User: The target is an AMP-binding enzyme C-terminal domain-containing protein from Xenorhabdus bovienii: MYHHYEFLFSLELENILSNYPGILAAAVVAKPDLHWGEVPHAFIELEENSSVTEIELDNYMLSIIARYKRPKGYTFLILPRNTNGKIIKEQLRNIIMNSK

The starting binder is a nanobody: QVQLQESGGGLVQAGGSLRLSCAASGRISSLFTMGWFRQAPGKEREFVAAILLINGATKYVDSVKGRFTISRDNSKNTVYLEMNSLKPEDTAVYYCGATELSRFRGYRASSWDYWGQGTQVTVSS

Predicted starting complex, target first:
Amino acid sequence: MYHHYEFLFSLELENILSNYPGILAAAVVAKPDLHWGEVPHAFIELEENSSVTEIELDNYMLSIIARYKRPKGYTFLILPRNTNGKIIKEQLRNIIMNSK
Amino acid sequence: QVQLQESGGGLVQAGGSLRLSCAASGRISSLFTMGWFRQAPGKEREFVAAILLINGATKYVDSVKGRFTISRDNSKNTVYLEMNSLKPEDTAVYYCGATELSRFRGYRASSWDYWGQGTQVTVSS
Repeated sequence: MYHHYEFLFSLELENILSNYPGILAAAVVAKPDLHWGEVPHAFIELEENSSVTEIELDNYMLSIIARYKRPKGYTFLILPRNTNGKIIKEQLRNIIMNSK
Repeated sequence: QVQLQESGGGLVQAGGSLRLSCAASGRISSLFTMGWFRQAPGKEREFVAAILLINGATKYVDSVKGRFTISRDNSKNTVYLEMNSLKPEDTAVYYCGATELSRFRGYRASSWDYWGQGTQVTVSS
């Protein structure tokens, strides 16, 4: 039986990631996984002069949350937003599909 | 393996407009971020604007917001910079840059992989 705990924790993960110095915003979406069904994948937009690395973020997340909740992968990019400034998660899921 | 060619630079009076183009060739794809940086004499190359080709998401440096617009035409692997309300402080060599999604790490010039030759923009008062 699969568990939906990755889905339940996306807001928590986004809040934790967004509070890390140098991160402008974060969005977490479900990514297909052969073992778990779905795992969290984090999309990160950095502040203009930031140099935060994936290794740095993964270590930070391991220090704060349970291992099974932490994102399985990280992608750095310009986050897509609608005219109201909200992040368009559908476009992020499309990137996952195109990154095969 | 990616080549970038800028065009559209020139001399313009303050308040004027220019449109820069950057054509990409080689192993470019929609999973690239392309953008514009500029370098004034004696200064470091600084970020101006960027666009993620797959979805059109954009980022601008604050000093150009509302005056510059970056756009893309994926059918031609080309990005554009529409520069309006130009000021003398916009005078610089403008460089097109590109980096693949897997290697993108922000807006410092040192983290981008591919560059064009640059095109001069001069804004006279």

Where do they meet?

Advisor: The nanobody's CDR2 and CDR3 loops cover the target's Thr75 to Pro80, a stretch running from strand into loop. Flanking it are a target helix carrying Gln91 and Ile95, and a polar segment from Glu45 to Ser51. Numbering is sequential along each chain, not by an antibody scheme. Every structure and binding outcome here is computed rather than measured.

User: The binder's Arg105, in CDR3, rests on the target's Phe76. Assume R105I is introduced. Is binding predicted to drop?

Advisor: Yes, sharply, and no reliable pose emerges. Arginine can lay its long chain and flat charged tip along an aromatic ring, which short, branched isoleucine probably cannot imitate. The starting sequence remains the working design.

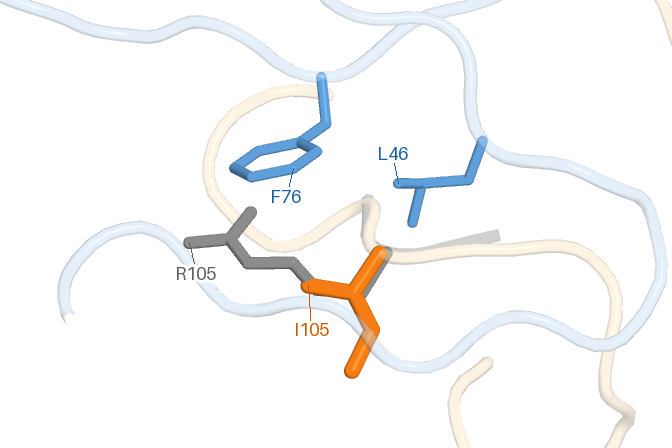
R105I overlaid on the working design's pose near Leu46 and Phe76, with the old side chain gray, the new one orange and target residues blue. These views use one predicted model apiece and draw its polar contacts as dashes; only those that persist from model to model count as bonds in the text.

User: Leu101, also in CDR3, lies against the target's Thr75 and Leu77. Characterise the predicted outcome of L101Y.

Advisor: Greatly impaired binding, with no dependable placement of the nanobody. A rigid ring with a hydroxyl may be too bulky for the spot leucine fills.

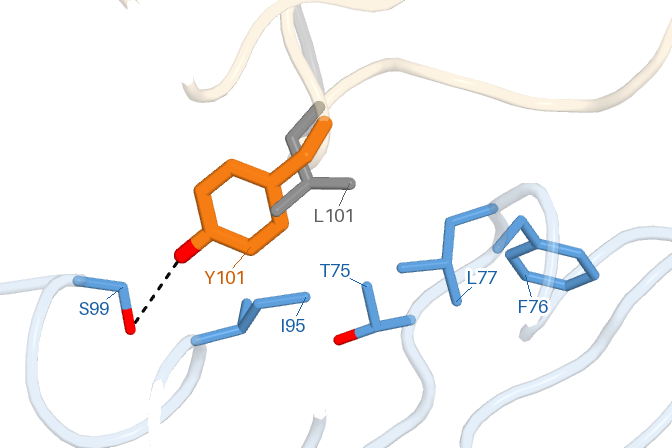
L101Y with target residues Thr75, Leu77 and Ile95.

User: In CDR2, Asn55 hydrogen-bonds to the target's Gln91. What's the predicted effect of N55D?

Advisor: Negative, strongly so, and the pose becomes uncertain. Aspartate keeps the shape but adds a charge, which is likely costly to shield from water near the target's nonpolar Pro80 and Ile95.

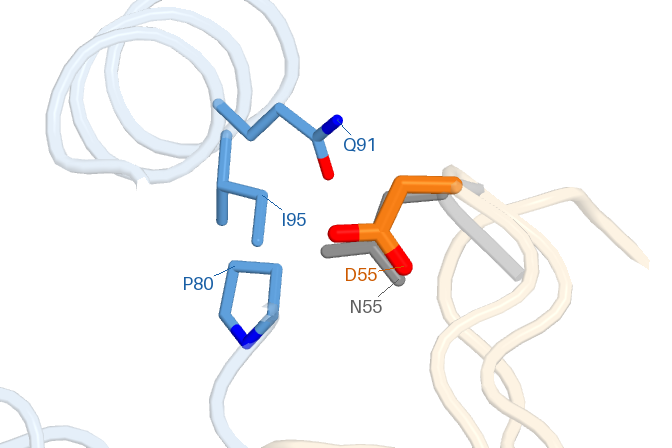
N55D overlaid on the working design's pose near target residues Pro80, Gln91 and Ile95.

User: Take N55R with G106R, replacing that partner of Gln91 and a CDR3 glycine that grazes the target's Leu46. Is this variant predicted to bind worse?

Advisor: Yes, far worse, with no convincing pose. Charge may be unwelcome at 55, or arginine may crowd the glycine's space, but the pair does not separate these causes.

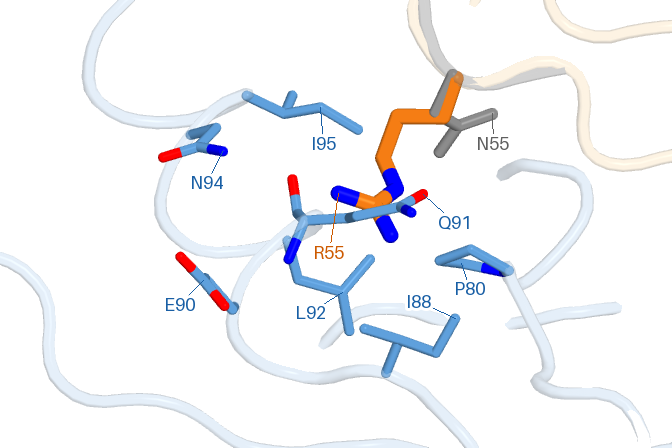
N55R overlaid on the working design's pose near target residues Pro80, Gln91 and Ile95.

User: Ala50 in CDR2 only brushes the target's Ile78, while Phe104 in CDR3 sits against its Phe76 and Leu77. Assume A50W and F104V are introduced together. Is binding predicted to drop?

Advisor: Yes, steeply, and the complex cannot be modelled with confidence. Tryptophan adds considerable bulk, and valine removes a broad aromatic face. Either could be responsible.

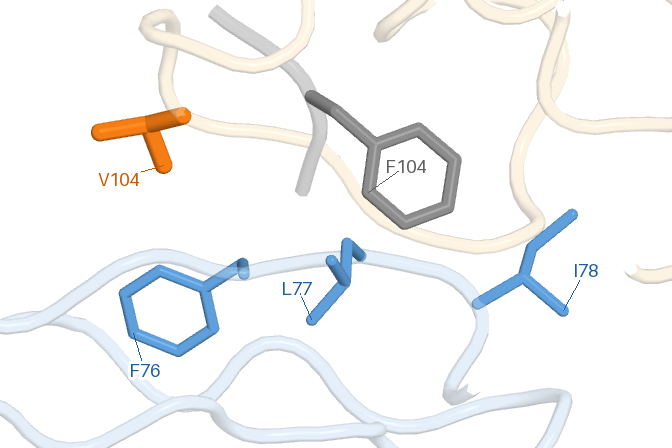
F104V overlaid on the working design's pose near target residues Phe76, Leu77 and Ile78.

User: Characterise the predicted outcome of R105P, at the arginine that leans on the target's Phe76.

Advisor: Severely impaired binding, without a trustworthy pose. Proline constrains the backbone and, like isoleucine, lacks arginine's reach and charge. Together the two results suggest that the arginine itself matters.

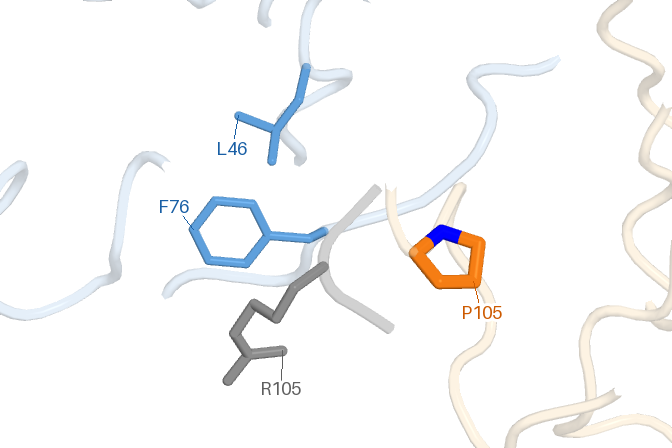
R105P overlaid on the working design's pose near target residues Leu46 and Phe76.

User: Leu52 in CDR2 presses against the target's Leu77. What's the predicted effect of L52D?

Advisor: Strongly negative. Asp52 touches the target's Ile78 and hydrogen-bonds to its backbone, and the binder's Val61 picks up the target's Glu48. However, residue 52 no longer covers Leu77, the binder's Asn55 loses Gln91, and its Leu101 loses Thr75. The new hydrogen bond apparently cannot repay the lost packing.

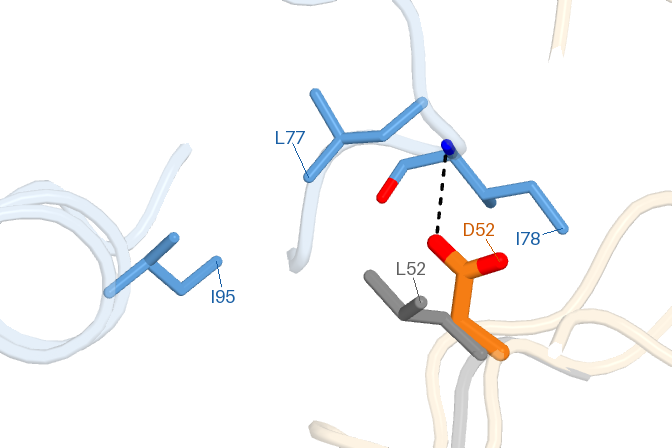
L52D with target residues Leu77, Ile78 and Ile95.

User: G106D replaces only the glycine that skims the target's Leu46. Is this variant predicted to bind worse?

Advisor: Yes, much worse, and its placement is unreliable. Aspartate brings both bulk and negative charge toward a target segment that is already acidic, and either might interfere.

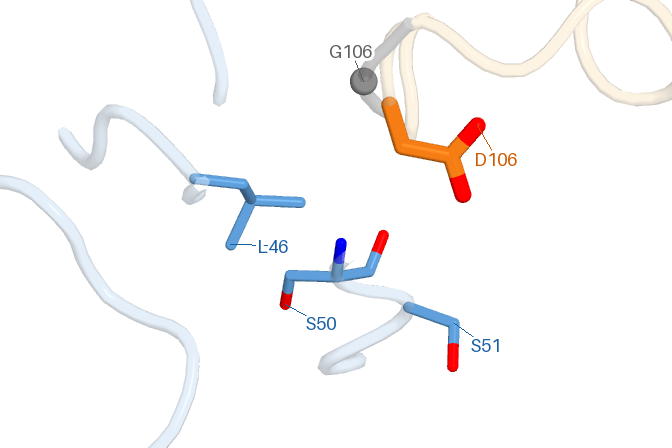
G106D overlaid on the working design's pose near target residues Leu46, Ser50 and Ser51.

User: Assume L101I is introduced, where leucine meets the target's Thr75 and Leu77. Is binding predicted to drop?

Advisor: Yes, clearly, though less than with tyrosine. Ile101 keeps both contacts and adds the target's Ile95. Elsewhere in CDR3, Tyr107 loses its hydrogen bond to the target's Glu45, and Arg108 leaves the target's Ser51. Branching nearer the backbone may shift the loop, so a local gain costs contacts further along.

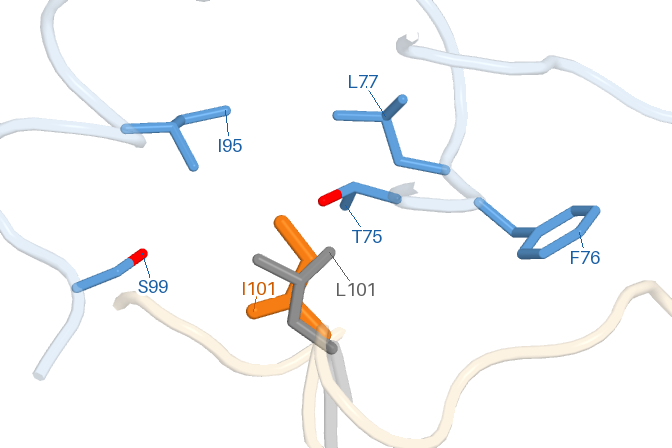
L101I with target residues Thr75, Leu77 and Ile95.

User: Besides bonding to Glu45, the binder's Tyr107 lies against the target's Glu48 and Ile78. Characterise the predicted outcome of Y107W.

Advisor: Heavily impaired binding, with the pose left in doubt. Tryptophan is still aromatic, but its wider double ring may not fit among those residues.

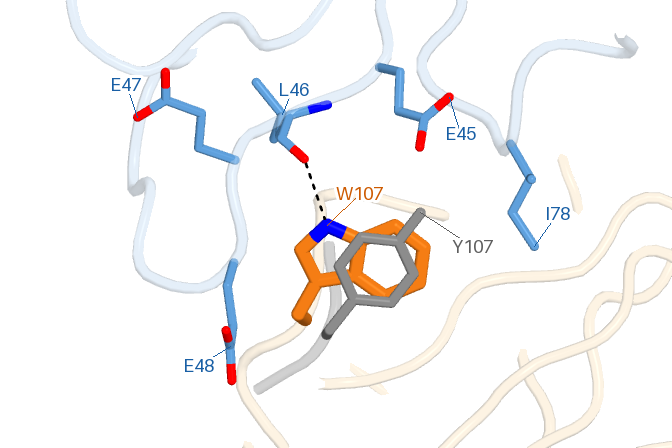
Y107W with target residues Glu45, Glu48 and Ile78.

User: In CDR2, Ile54 contacts the target's Ile95 and Asn98, and Ala57 its Ile78 and Pro80. What's the predicted effect of I54P with A57S?

Advisor: Very negative, and no credible pose results. Proline could distort the loop, while serine puts a hydroxyl against nonpolar partners. Neither is tested alone, so the cause stays open.

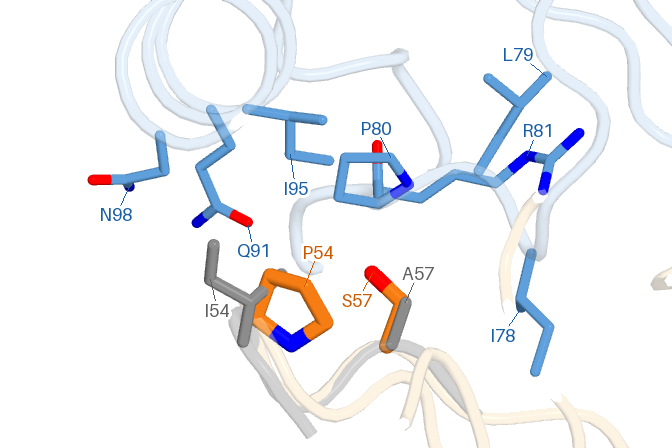
I54P and A57S overlaid on the working design's pose near target residues Ile78, Pro80, Ile95 and Asn98.

User: G106A adds just a methyl group to the glycine beside the target's Leu46. Is this variant predicted to bind worse?

Advisor: Yes, far worse, with no settled pose. Alanine is neutral, so charge alone cannot account for this position's sensitivity. There may be no room for a side chain, or CDR3 may need backbone angles that only glycine adopts easily.

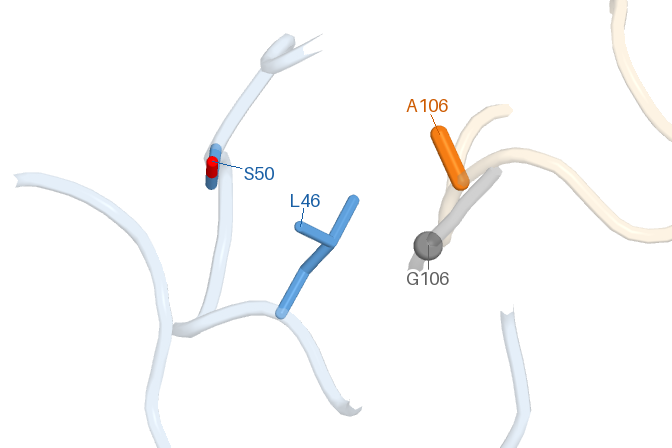
G106A with target residues Leu46 and Ser50.

User: Assume G106L is introduced at that same light contact with the target's Leu46. Is binding predicted to drop?

Advisor: Yes, drastically, and again the pose is uncertain. Pairing leucine with leucine sounds attractive, but every replacement here fares badly, suggesting that the value of glycine lies in having no side chain.

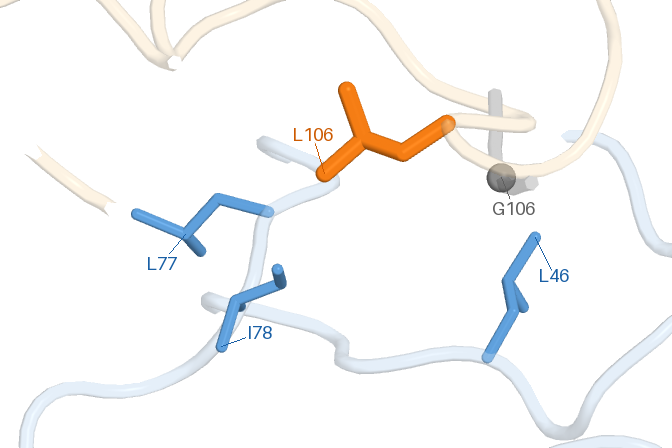
G106L with target residues Leu46, Leu77 and Ile78.

User: Asn55 bonds to the target's Gln91, while Tyr107 bonds to its Glu45 and touches its Glu48 and Ile78. Characterise the predicted outcome of N55F with Y107V.

Advisor: Improved binding, and the working design takes both replacements. Phe55 spreads over the target's Pro80, Gln91 and Ile95, while Val107 keeps only Glu48. The binder's Lys59 now forms a salt bridge with Glu45, its Leu101 reaches Ile95 and its Arg108 meets the target's Asn49, though its Ile54 loses Ile95.

The ring plausibly suits a largely nonpolar patch, consistent with the poor showing of charged residues at 55. Valine, unlike tryptophan, may leave room for Lys59 to approach Glu45. Neither replacement can be credited alone.

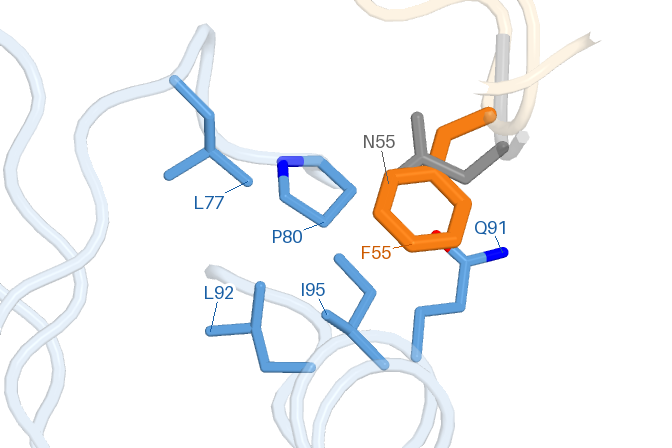
N55F with target residues Pro80, Gln91 and Ile95.

User: In this working design, Leu52 still meets the target's Leu77. What's the predicted effect of L52M?

Advisor: Negative, by a wide margin. Met52 keeps Leu77 and the binder's Arg108 gains the target's Ser50, but the binder's Leu101 loses Ile95. These small shifts do not explain so large a fall. Flexible methionine may simply fill the space less snugly.

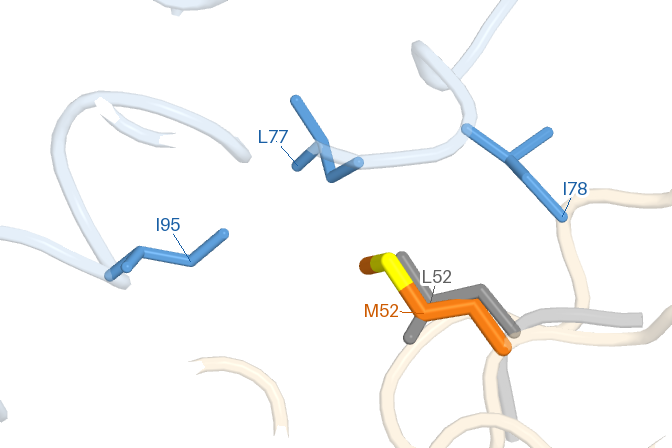
L52M with target residues Leu77, Ile78 and Ile95.

User: F104Y adds a hydroxyl to the ring lying on the target's Phe76 and Leu77. Is this variant predicted to bind worse?

Advisor: No, better, and Tyr104 joins Phe55 and Val107 in the working design. It touches the same target residues, so the contacts do not explain the gain. The ring presumably preserves the packing while the hydroxyl is comfortable facing water.

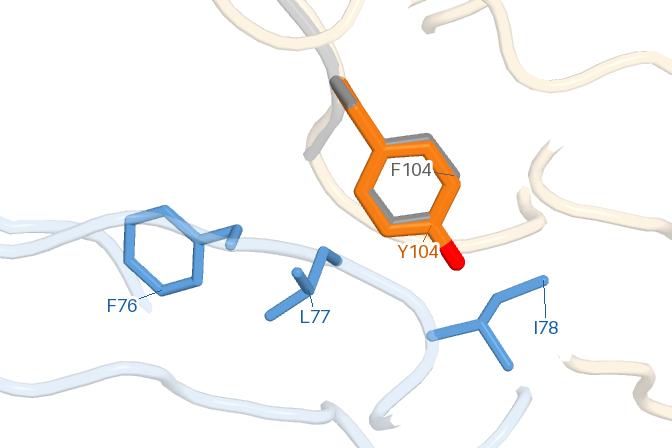
F104Y with target residues Phe76, Leu77 and Ile78.

User: The binder's Leu52 and Tyr104 both touch the target's Leu77, and Tyr104 also covers its Phe76. Assume L52F and Y104I are introduced. Is binding predicted to drop?

Advisor: Yes, a great deal, with no reliable pose. Phenylalanine may crowd position 52, and isoleucine removes the ring at 104. As with valine there, a second replacement obscures the cause.

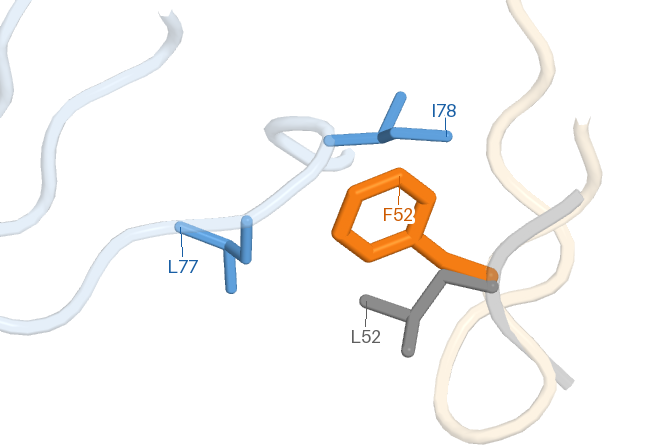
L52F overlaid on the working design's pose near target residues Leu77 and Ile78.

User: Characterise the predicted outcome of L52I, on its own, at the leucine facing the target's Leu77.

Advisor: Greatly impaired binding, and the nanobody cannot be placed confidently. Isoleucine matches leucine in size and hydrophobicity but branches differently. Alongside the other replacements here, this suggests that leucine's exact shape matters.

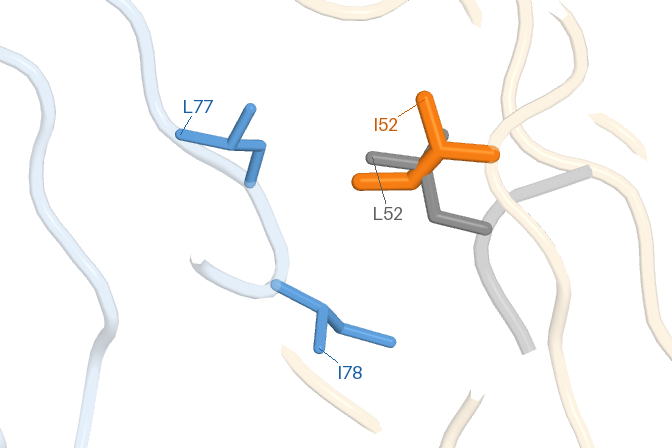
L52I with target residues Leu77 and Ile78.

User: Which design comes out best overall?

Advisor: The one carrying N55F, F104Y and Y107V, which is predicted to bind better than the start and has a confidently modelled interface: QVQLQESGGGLVQAGGSLRLSCAASGRISSLFTMGWFRQAPGKEREFVAAILLIFGATKYVDSVKGRFTISRDNSKNTVYLEMNSLKPEDTAVYYCGATELSRYRGVRASSWDYWGQGTQVTVSS

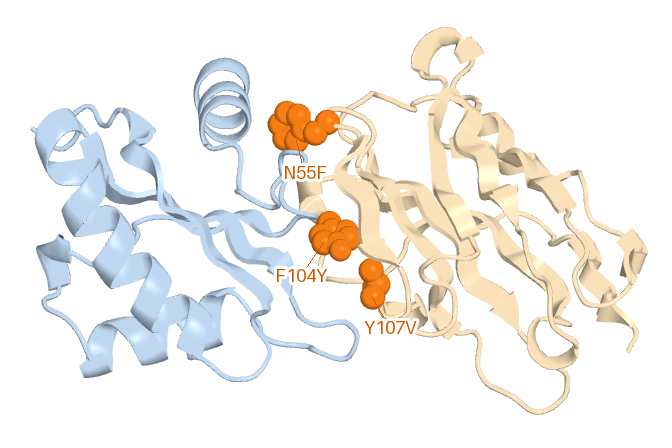
The final complex, with the target pale blue, the binder pale orange and the side chains that differ from the start as orange spheres.

User: What does this target want from a binder?

Advisor: The predictions favor closely fitted nonpolar packing around the target's Leu77, supplied by the binder's Leu52, Leu101 and an aromatic ring at 104, preferably tyrosine. They also favor arginine at 105 against the target's Phe76, followed by glycine at 106.

On one flank, they favor the binder's Phe55 over the target's Pro80, Gln91 and Ile95, a preference seen only together with the small Val107 on the other. On that polar side, the binder's Lys59 pairs with the target's Glu45, its framework Phe47 and Val107 touch Glu48, and its Arg108 lies along Asn49 to Ser51, hydrogen-bonding to the backbone of Ser50.

They argue against charge at 52 or 55, a larger ring at 107, shortening Arg105, and any side chain at 106. Even conservative replacements of the two leucines are predicted to weaken binding. Bulk at 50, proline at 54, serine at 57 and loss of the ring at 104 are also suspect, though each appears only in a pair.